# Side-chain replacements in a minibinder against a bacterial ABM domain-containing protein

The target is a bacterial ABM domain-containing protein: MAGIVVVVAYRPKPGHEAELLELVRGRVPTLRKESLVTDRVPVIMRAKDGTIIEVSEWKSQQAIEEAHKNPRVLAMWDKFFSVCDCVPLKTVPEAETMFAGFEPIPTPPAEGMPTTEPLR

The starting design is an 89-residue minibinder: SEEERQKAIAKLKEIQADLEELRREVRLAKAGGEGKTKYSAKQRRTKFNSARMQVLHLESYVARNGLSSEGVEELKKELAELEEELKNQ

Here is the predicted structure of the unmutated complex.
Amino acid sequence: MAGIVVVVAYRPKPGHEAELLELVRGRVPTLRKESLVTDRVPVIMRAKDGTIIEVSEWKSQQAIEEAHKNPRVLAMWDKFFSVCDCVPLKTVPEAETMFAGFEPIPTPPAEGMPTTEPLR
Amino acid sequence: SEEERQKAIAKLKEIQADLEELRREVRLAKAGGEGKTKYSAKQRRTKFNSARMQVLHLESYVARNGLSSEGVEELKKELAELEEELKNQ
């Protein structure tokens, strides 16, 4: 089964910016514990309007379908919907340009994978 | 492919049936039948969020596979209507 790389955008509800960031940083770790995503280290970024964007890789379309039936994933999504709106990437103003630039949000390396990047 | 199209159709029907059930539950609760509903208010919210996420995933699936988005757009309209009903329960 081929992996599926996704780009997702979360627009925080007013006052929930810090909570959203913590939820996004925990999303791939949660999905990885459930064996739903690959070892790809997610890329997390912030748009000027506060929208948080994450690039990650699901193991397969089957994994996406299994996530819907997973109580731990459903509980995580309930938290996301309480603090943000899931928005189309095109609604992020930076996406209107050829070279969309965003503020980087550091992520820890994937468990068990070496890193050569400088500490931040 | 024909397999991808049939999978999308099956998922559309599944989500539509789930939303129809949820709508009936919300309306029963609003009519004073909360003790007779199959799901609690919290469970109805979780089922709504699950349906919303499934529509988002199906939208991605049909786009990636070059399939029609007509059914997805209709489900989005149903979600918006049901969200308003949920706010008033």
């Amino acid at each position: 089964m081929a992996g599926i790389v996704v780009v997702v955008a979360y627009r925080p509800k007013p006052g929930h910016e810090a909570e959203l960031l913590e939820l996004v940083r925990g999303r791939v770790p949660t999905l990885r514990k459930e064996s739903l995503v690959t070892d790809r280290v997610p890329v997390i970024m912030r748009a000027k309007d506060g929208t948080i964007i994450e690039v990650s890789e699901w193991k397969s379309q089957q994994a996406i379908e299994e996530a819907h039936k997973n109580p731990r994933v459903l509980a995580m999504w309930d938290k996301f919907f309480s603090v943000c709106d899931c928005v189309p990437l095109k609604t992020v103003p930076e996406a209107e340009t050829m070279f969309a630039g965003f503020e980087p949000i550091p992520t820890p390396p994937a468990e068990g994978m070496p890193t050569t990047e400088p500490l931040r | 492919s024909e397999e991808e199209r049939q999978k999308a159709i099956a998922k559309l029907k599944e989500i539509q049936a789930d939303l129809e059930e949820l709508r009936r539950e919300v309306r029963l609760a609003k009519a004073g039948g909360e003790g007779k509903t199959k799901y609690s208010a919290k469970q109805r919210r979780t089922k709504f969020n699950s349906a919303r996420m499934q529509v988002l995933h199906l939208e991605s699936y049909v786009a990636r596979n070059g399939l029609s988005s007509e059914g997805v757009e209709e489900l989005k309209k149903e979600l918006a209507e049901l969200e308003e009903e949920l706010k008033n329960q």

The site on the target comprises Gln61, Ile64, Glu65, His68, Leu74, Trp77, Asp78 and Phe81 in helices, with Ile4 and Cys86 in strands. The binder meets it chiefly through its second helix. All structures and effects described here are computed, and none has been confirmed by experiment.

## Arg52Pro

Binder Arg52, in the second helix, rests against target Phe81. For binding, its replacement by proline is predicted to be strongly unfavorable. No reliable pose emerges, probably because proline, lacking a backbone amide hydrogen, disrupts the binding helix.

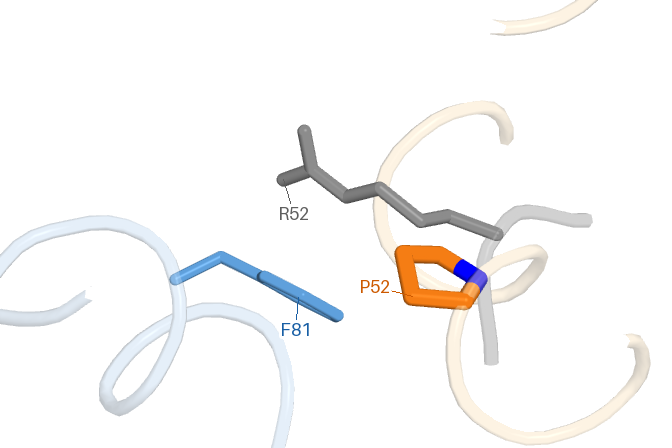
Arg52Pro is laid onto the earlier pose near target Phe81, with the old side chain gray, the new one orange and target residues blue. The close-ups each come from a single predicted structure, whose polar contacts are dashed; the discussion ignores those that don't recur across predictions.

## His57Asn

Binder His57, further along that helix, lies against target Ile64 and Trp77. Much weaker binding is computed for His57Asn. Asparagine keeps Ile64 and hydrogen-bonds to target His68 but loses Trp77, while binder Leu56 leaves target Cys86. A small amide apparently cannot substitute for the ring.

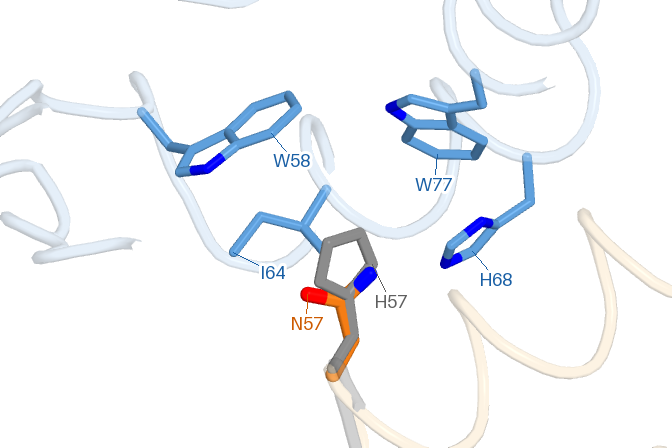
His57Asn is shown with target Trp58, Ile64, His68 and Trp77.

## Leu12Ser + Gln54Lys

Binder Leu12, in the first helix, has no lasting target contact, whereas Gln54, in the second, touches target His68. The double mutant is predicted to enhance affinity and becomes the best design so far. Ser12 stays off the target and Lys54 still meets His68, so these contacts do not explain the gain, and neither replacement can be credited alone.

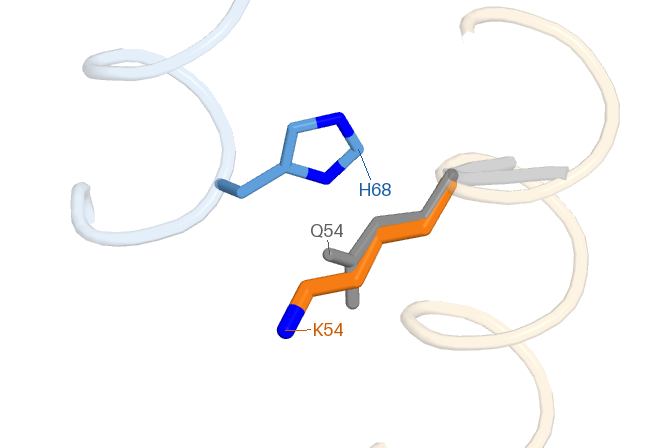
Gln54Lys is shown beside target His68.

## Ser50Glu

Binder Ser50, in the second helix, only grazes target His68 and Leu74. Carrying Ser50Glu, the modelled complex appears far less stable than the best design so far. Glutamate reaches Leu74, but the pose shifts: binder Lys11 loses the salt bridge it had with target Glu65, and binder Thr46 its packing against target Asp78. A charge beside hydrophobic Leu74 is probably hard to accommodate.

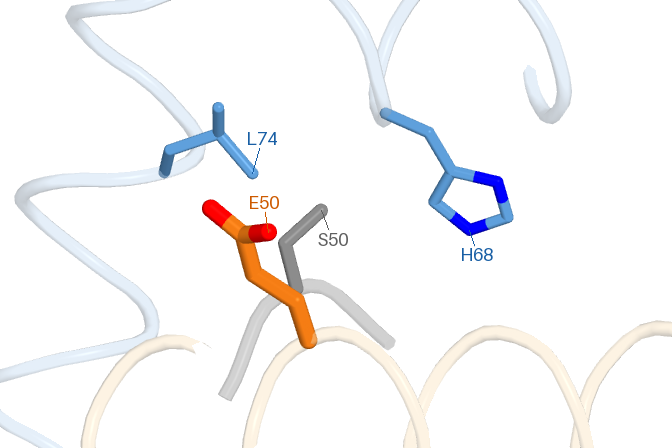
Ser50Glu is shown with target His68 and Leu74.

## Lys54Thr + His57Thr

Binder Lys54 touches target His68, while binder His57 now contacts target Ile64, His68 and Trp77 and hydrogen-bonds to His68. With both threonines introduced, predicted affinity falls sharply. The binder cannot be placed with confidence. Short, branched side chains may fail to span the interface, although the two effects cannot be separated.

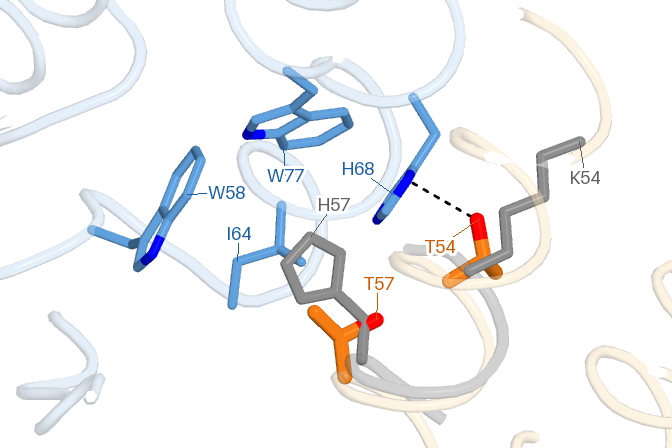
Lys54Thr + His57Thr is shown with target Trp58, Ile64, His68 and Trp77.

## Asn49Gly

Binder Asn49, in the second helix, hydrogen-bonds to target Asp78 and leans on Phe81. The prediction for Asn49Gly is highly unfavorable. Only a glancing contact with Phe81 remains, suggesting that the lost side chain helps anchor this end of the helix.

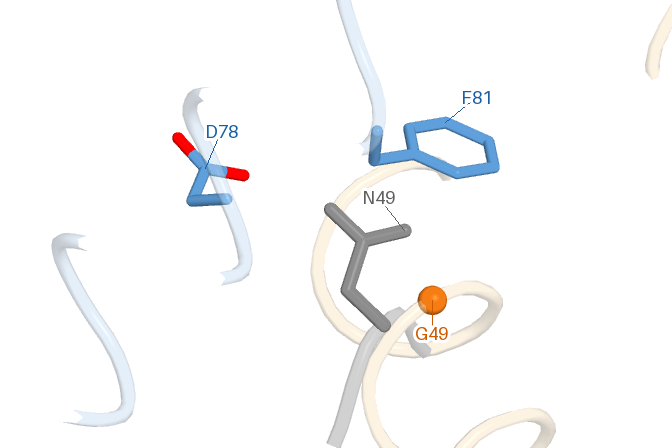
Asn49Gly is shown with target Asp78 and Phe81.

## Arg27Lys

Binder Arg27, in the first helix, makes no persistent target contact. Essentially unaltered binding is computed for Arg27Lys, which is not kept. Lysine preserves the charge and likewise stays clear of the target.

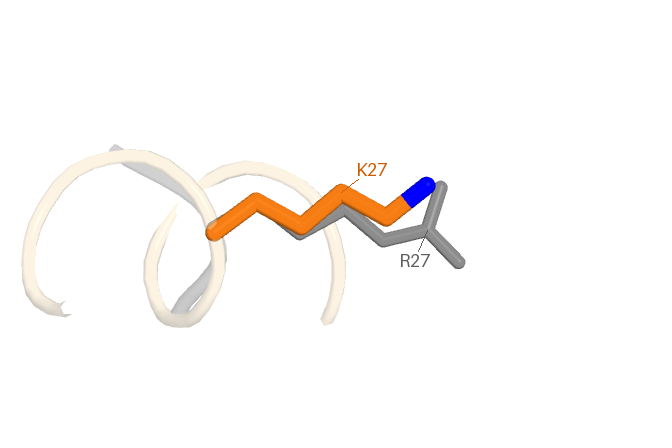
Arg27Lys is shown with no target residue close enough to draw.

## Arg45Pro + His57Asn

Binder Arg45, in the second helix, brushes target Asp78, and binder His57 engages target Ile64, His68 and Trp77. This mutant is predicted to lower affinity greatly, and it has no dependable pose. His57Asn was already damaging alone, so any further harm from a helix-breaking proline is uncertain.

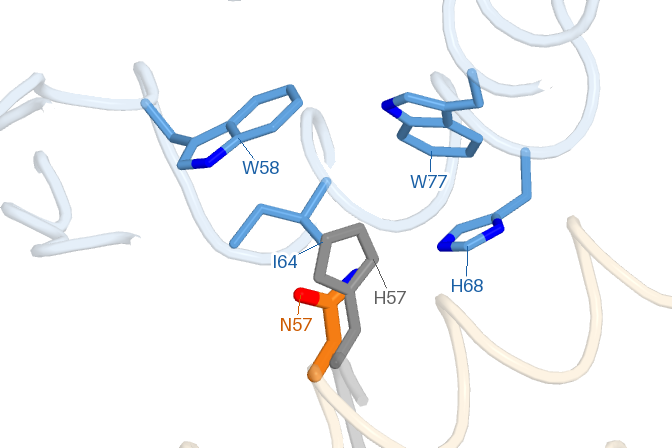
The His57Asn replacement is shown with target Trp58, Ile64, His68 and Trp77.

## Ser60Gly

Binder Ser60 lies in the second helix without consistently touching the target. Carrying Ser60Gly, the modelled complex appears more stable than the best design so far, and the replacement is carried forward. Glycine also makes no lasting contact, so the interface offers no evident explanation.

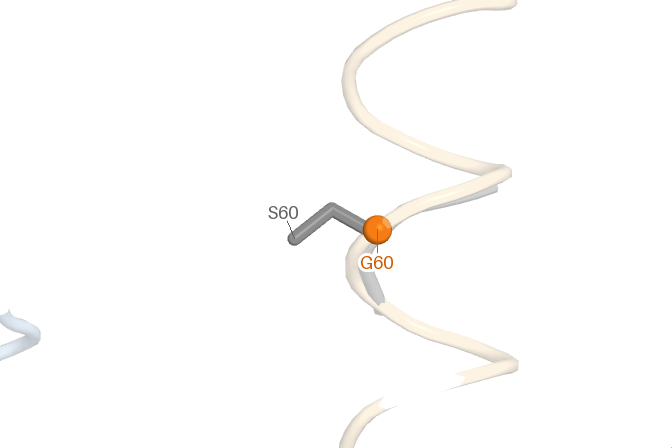
Ser60Gly is shown with no target residue in drawing range.

## His57Lys

Binder His57 sits among target Ile64, His68 and Trp77. With lysine introduced, predicted affinity drops steeply, and no convincing pose is found. A flexible, charged chain probably cannot reproduce the flat packing surface of histidine.

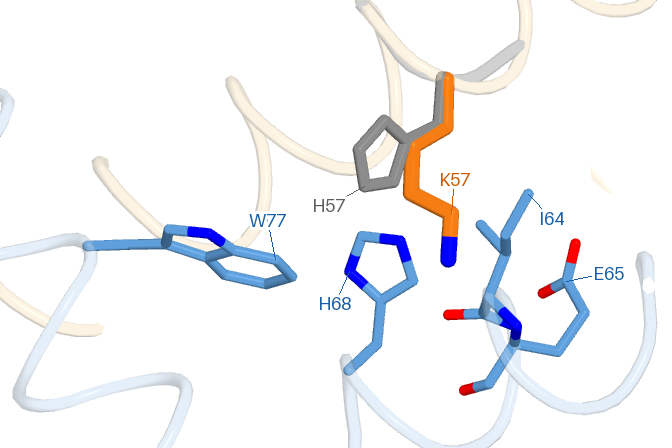
His57Lys is laid onto the earlier pose beside target Ile64, Glu65, His68 and Trp77.

## Asn49Met + Tyr61His

Binder Asn49 engages target Asp78 and Phe81, and binder Tyr61, late in the second helix, touches target Gln61. Together the replacements are predicted to be very unfavorable. His61 retains Gln61, and Met49 contacts target Leu74, Trp77 and Phe81, but neither it nor binder Thr46 hydrogen-bonds to Asp78. Binder Met53 and Leu56 also part from target His68 and Cys86, respectively. Added hydrophobic contact may not repay these losses, though His61 could share the blame.

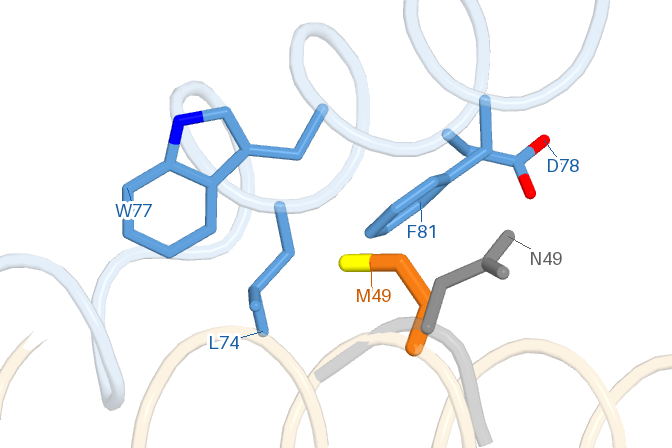
Asn49Met is shown with target Leu74, Trp77, Asp78 and Phe81.

## Lys11His + Lys54Asn

Binder Lys11, in the first helix, forms a salt bridge with target Glu65, and binder Lys54 lies against target His68. Far weaker binding is computed for the pair. Asn54 keeps His68 and adds a hydrogen bond to it, whereas His11 disengages. The lost salt bridge is a plausible cause, but no mutant isolates it.

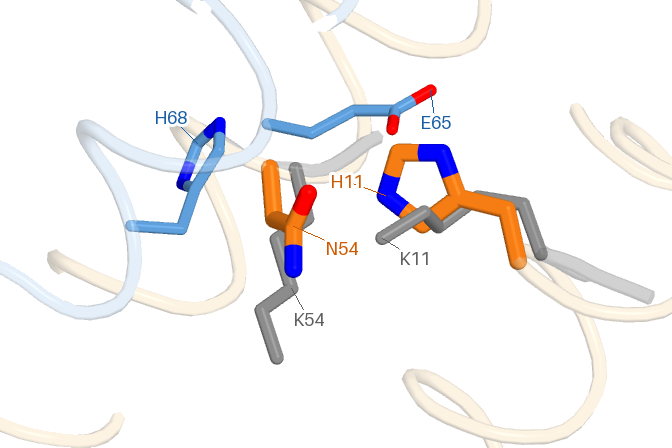
Lys11His + Lys54Asn is shown with target Glu65 and His68.

## Arg52Gly

Binder Arg52 covers part of target Phe81. The glycine mutant is predicted to lower affinity. That contact disappears, as does the one between binder Met53 and target His68. The penalty is milder than with proline, which presumably distorts the backbone as well as removing the long side chain.

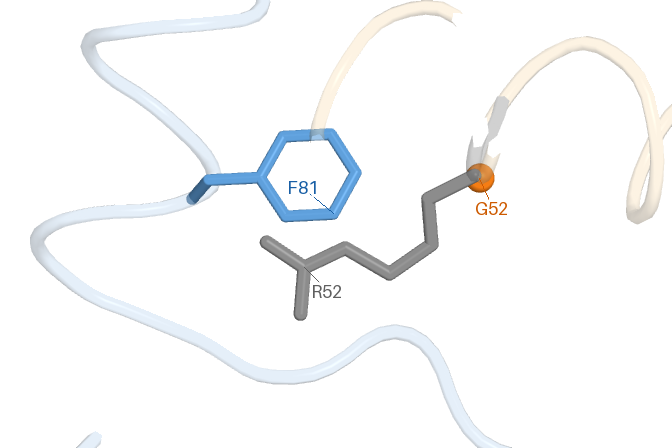
Arg52Gly is shown beside target Phe81.

## His57Ser

Binder His57 combines packing against target Ile64 and Trp77 with a hydrogen bond to His68. Carrying His57Ser, the modelled complex appears much less stable than the best design so far. Its pose is uncertain, and serine is probably too small to fill the space left by the ring.

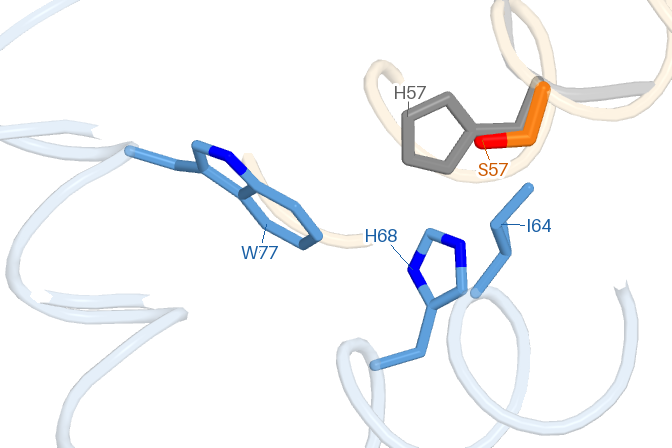
His57Ser is laid onto the earlier pose beside target Ile64, His68 and Trp77.

## Thr37Leu

Binder Thr37 occupies a loop with no regular target contact. With leucine introduced, predicted affinity holds about steady, and the replacement is not kept. Leucine finds no partner on the target either.

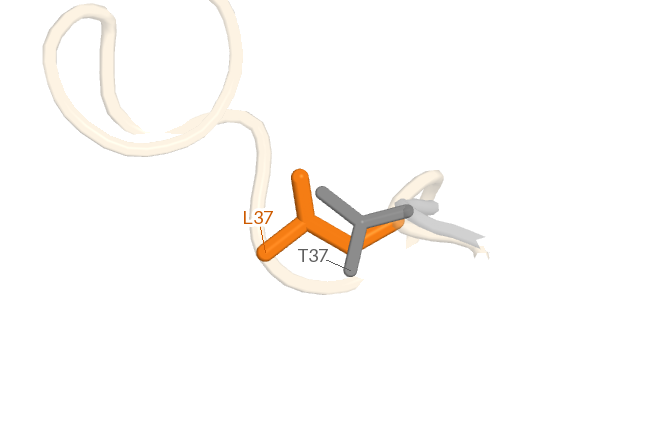
Thr37Leu is shown with no target residue near enough to include.

## Met53His

Binder Met53, midway along the second helix, nestles against target His68, Trp77 and Phe81. The prediction for Met53His is strongly unfavorable. No trustworthy pose results, suggesting that this aromatic patch suits pliable, nonpolar methionine better than a rigid, polar ring.

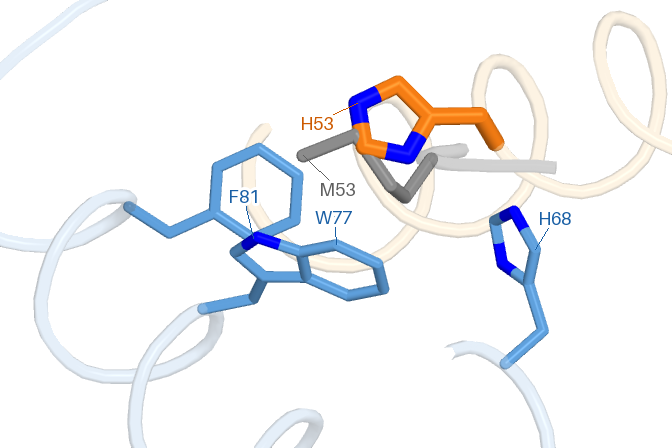
Met53His is shown with target His68, Trp77 and Phe81.

## Ser50Leu

Binder Ser50 makes only marginal contact with target His68 and Leu74. Roughly unaltered binding is computed for Ser50Leu, so serine stays. Leucine packs against both residues, but binder Met53 loses His68, and the changes may cancel.

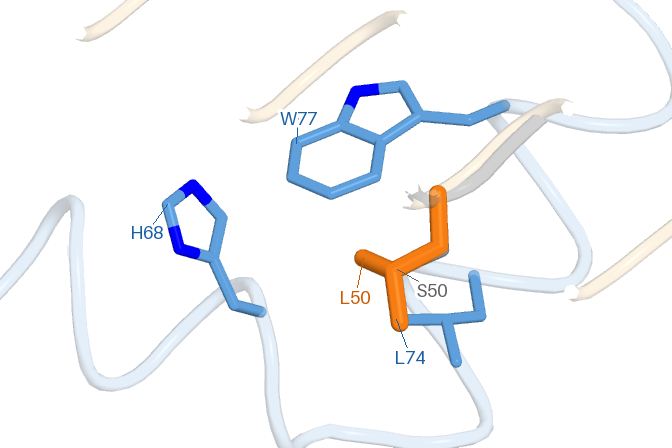
Ser50Leu is shown with target His68, Leu74 and Trp77.

## Ser50Thr

The same binder serine, at the fringe of target His68 and Leu74, becomes threonine. This mutant is predicted to enhance affinity and is kept. Thr50 packs against Leu74, and binder Lys11 gains a hydrogen bond to His68, although binder Met53 again loses that residue. One added methyl group plausibly improves the fit without the charge of glutamate or the bulk of leucine.

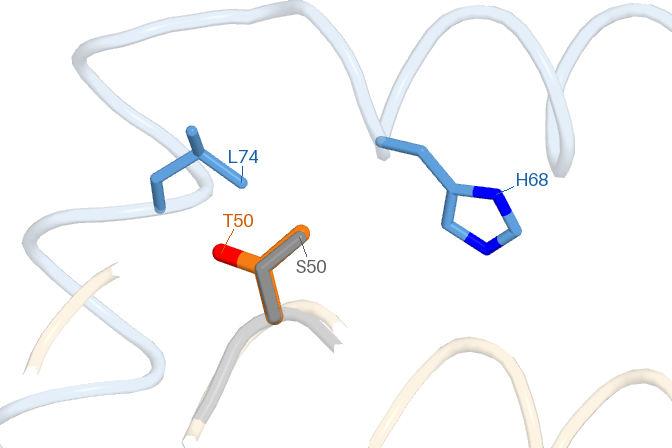
Ser50Thr is shown with target His68 and Leu74.

## Leu12Ser + Ser50Thr + Gln54Lys + Ser60Gly

The best design overall carries these four replacements and is predicted to bind far better than the start, through a confidently modelled interface.

Its sequence is: SEEERQKAIAKSKEIQADLEELRREVRLAKAGGEGKTKYSAKQRRTKFNTARMKVLHLEGYVARNGLSSEGVEELKKELAELEEELKNQ

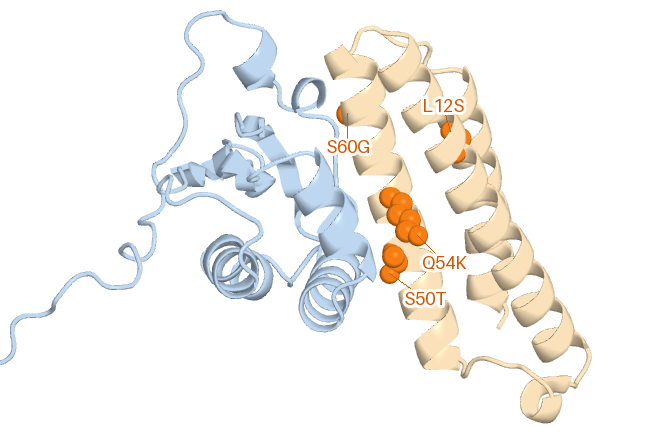
The final complex is shown with the target pale blue, the binder pale orange and the side chains that differ from the start as orange spheres.

## What the predictions favor

The predictions favor a binder helix that presents histidine at position 57 to target Ile64, His68 and Trp77, and methionine at 53 to target Trp77 and Phe81. Binder Thr46 and Asn49 supply hydrogen bonds to target Asp78, the long Arg52 side chain covers target Phe81, and a small, uncharged threonine at 50 suits target Leu74.

Binder lysines at 11 and 54, facing target Glu65 and His68, also seem favored, although both were varied only in double mutants. Binder Leu56, Tyr61 and Arg64 extend the interface toward target Cys86, Gln61 and Ile4, but none was tested alone.

The predictions argue against proline in the binding helix, glycine at 49 or 52, glutamate at 50, histidine at 53, and asparagine, lysine or serine at 57. They also caution that added hydrophobic contact need not help when existing interactions are lost along with it.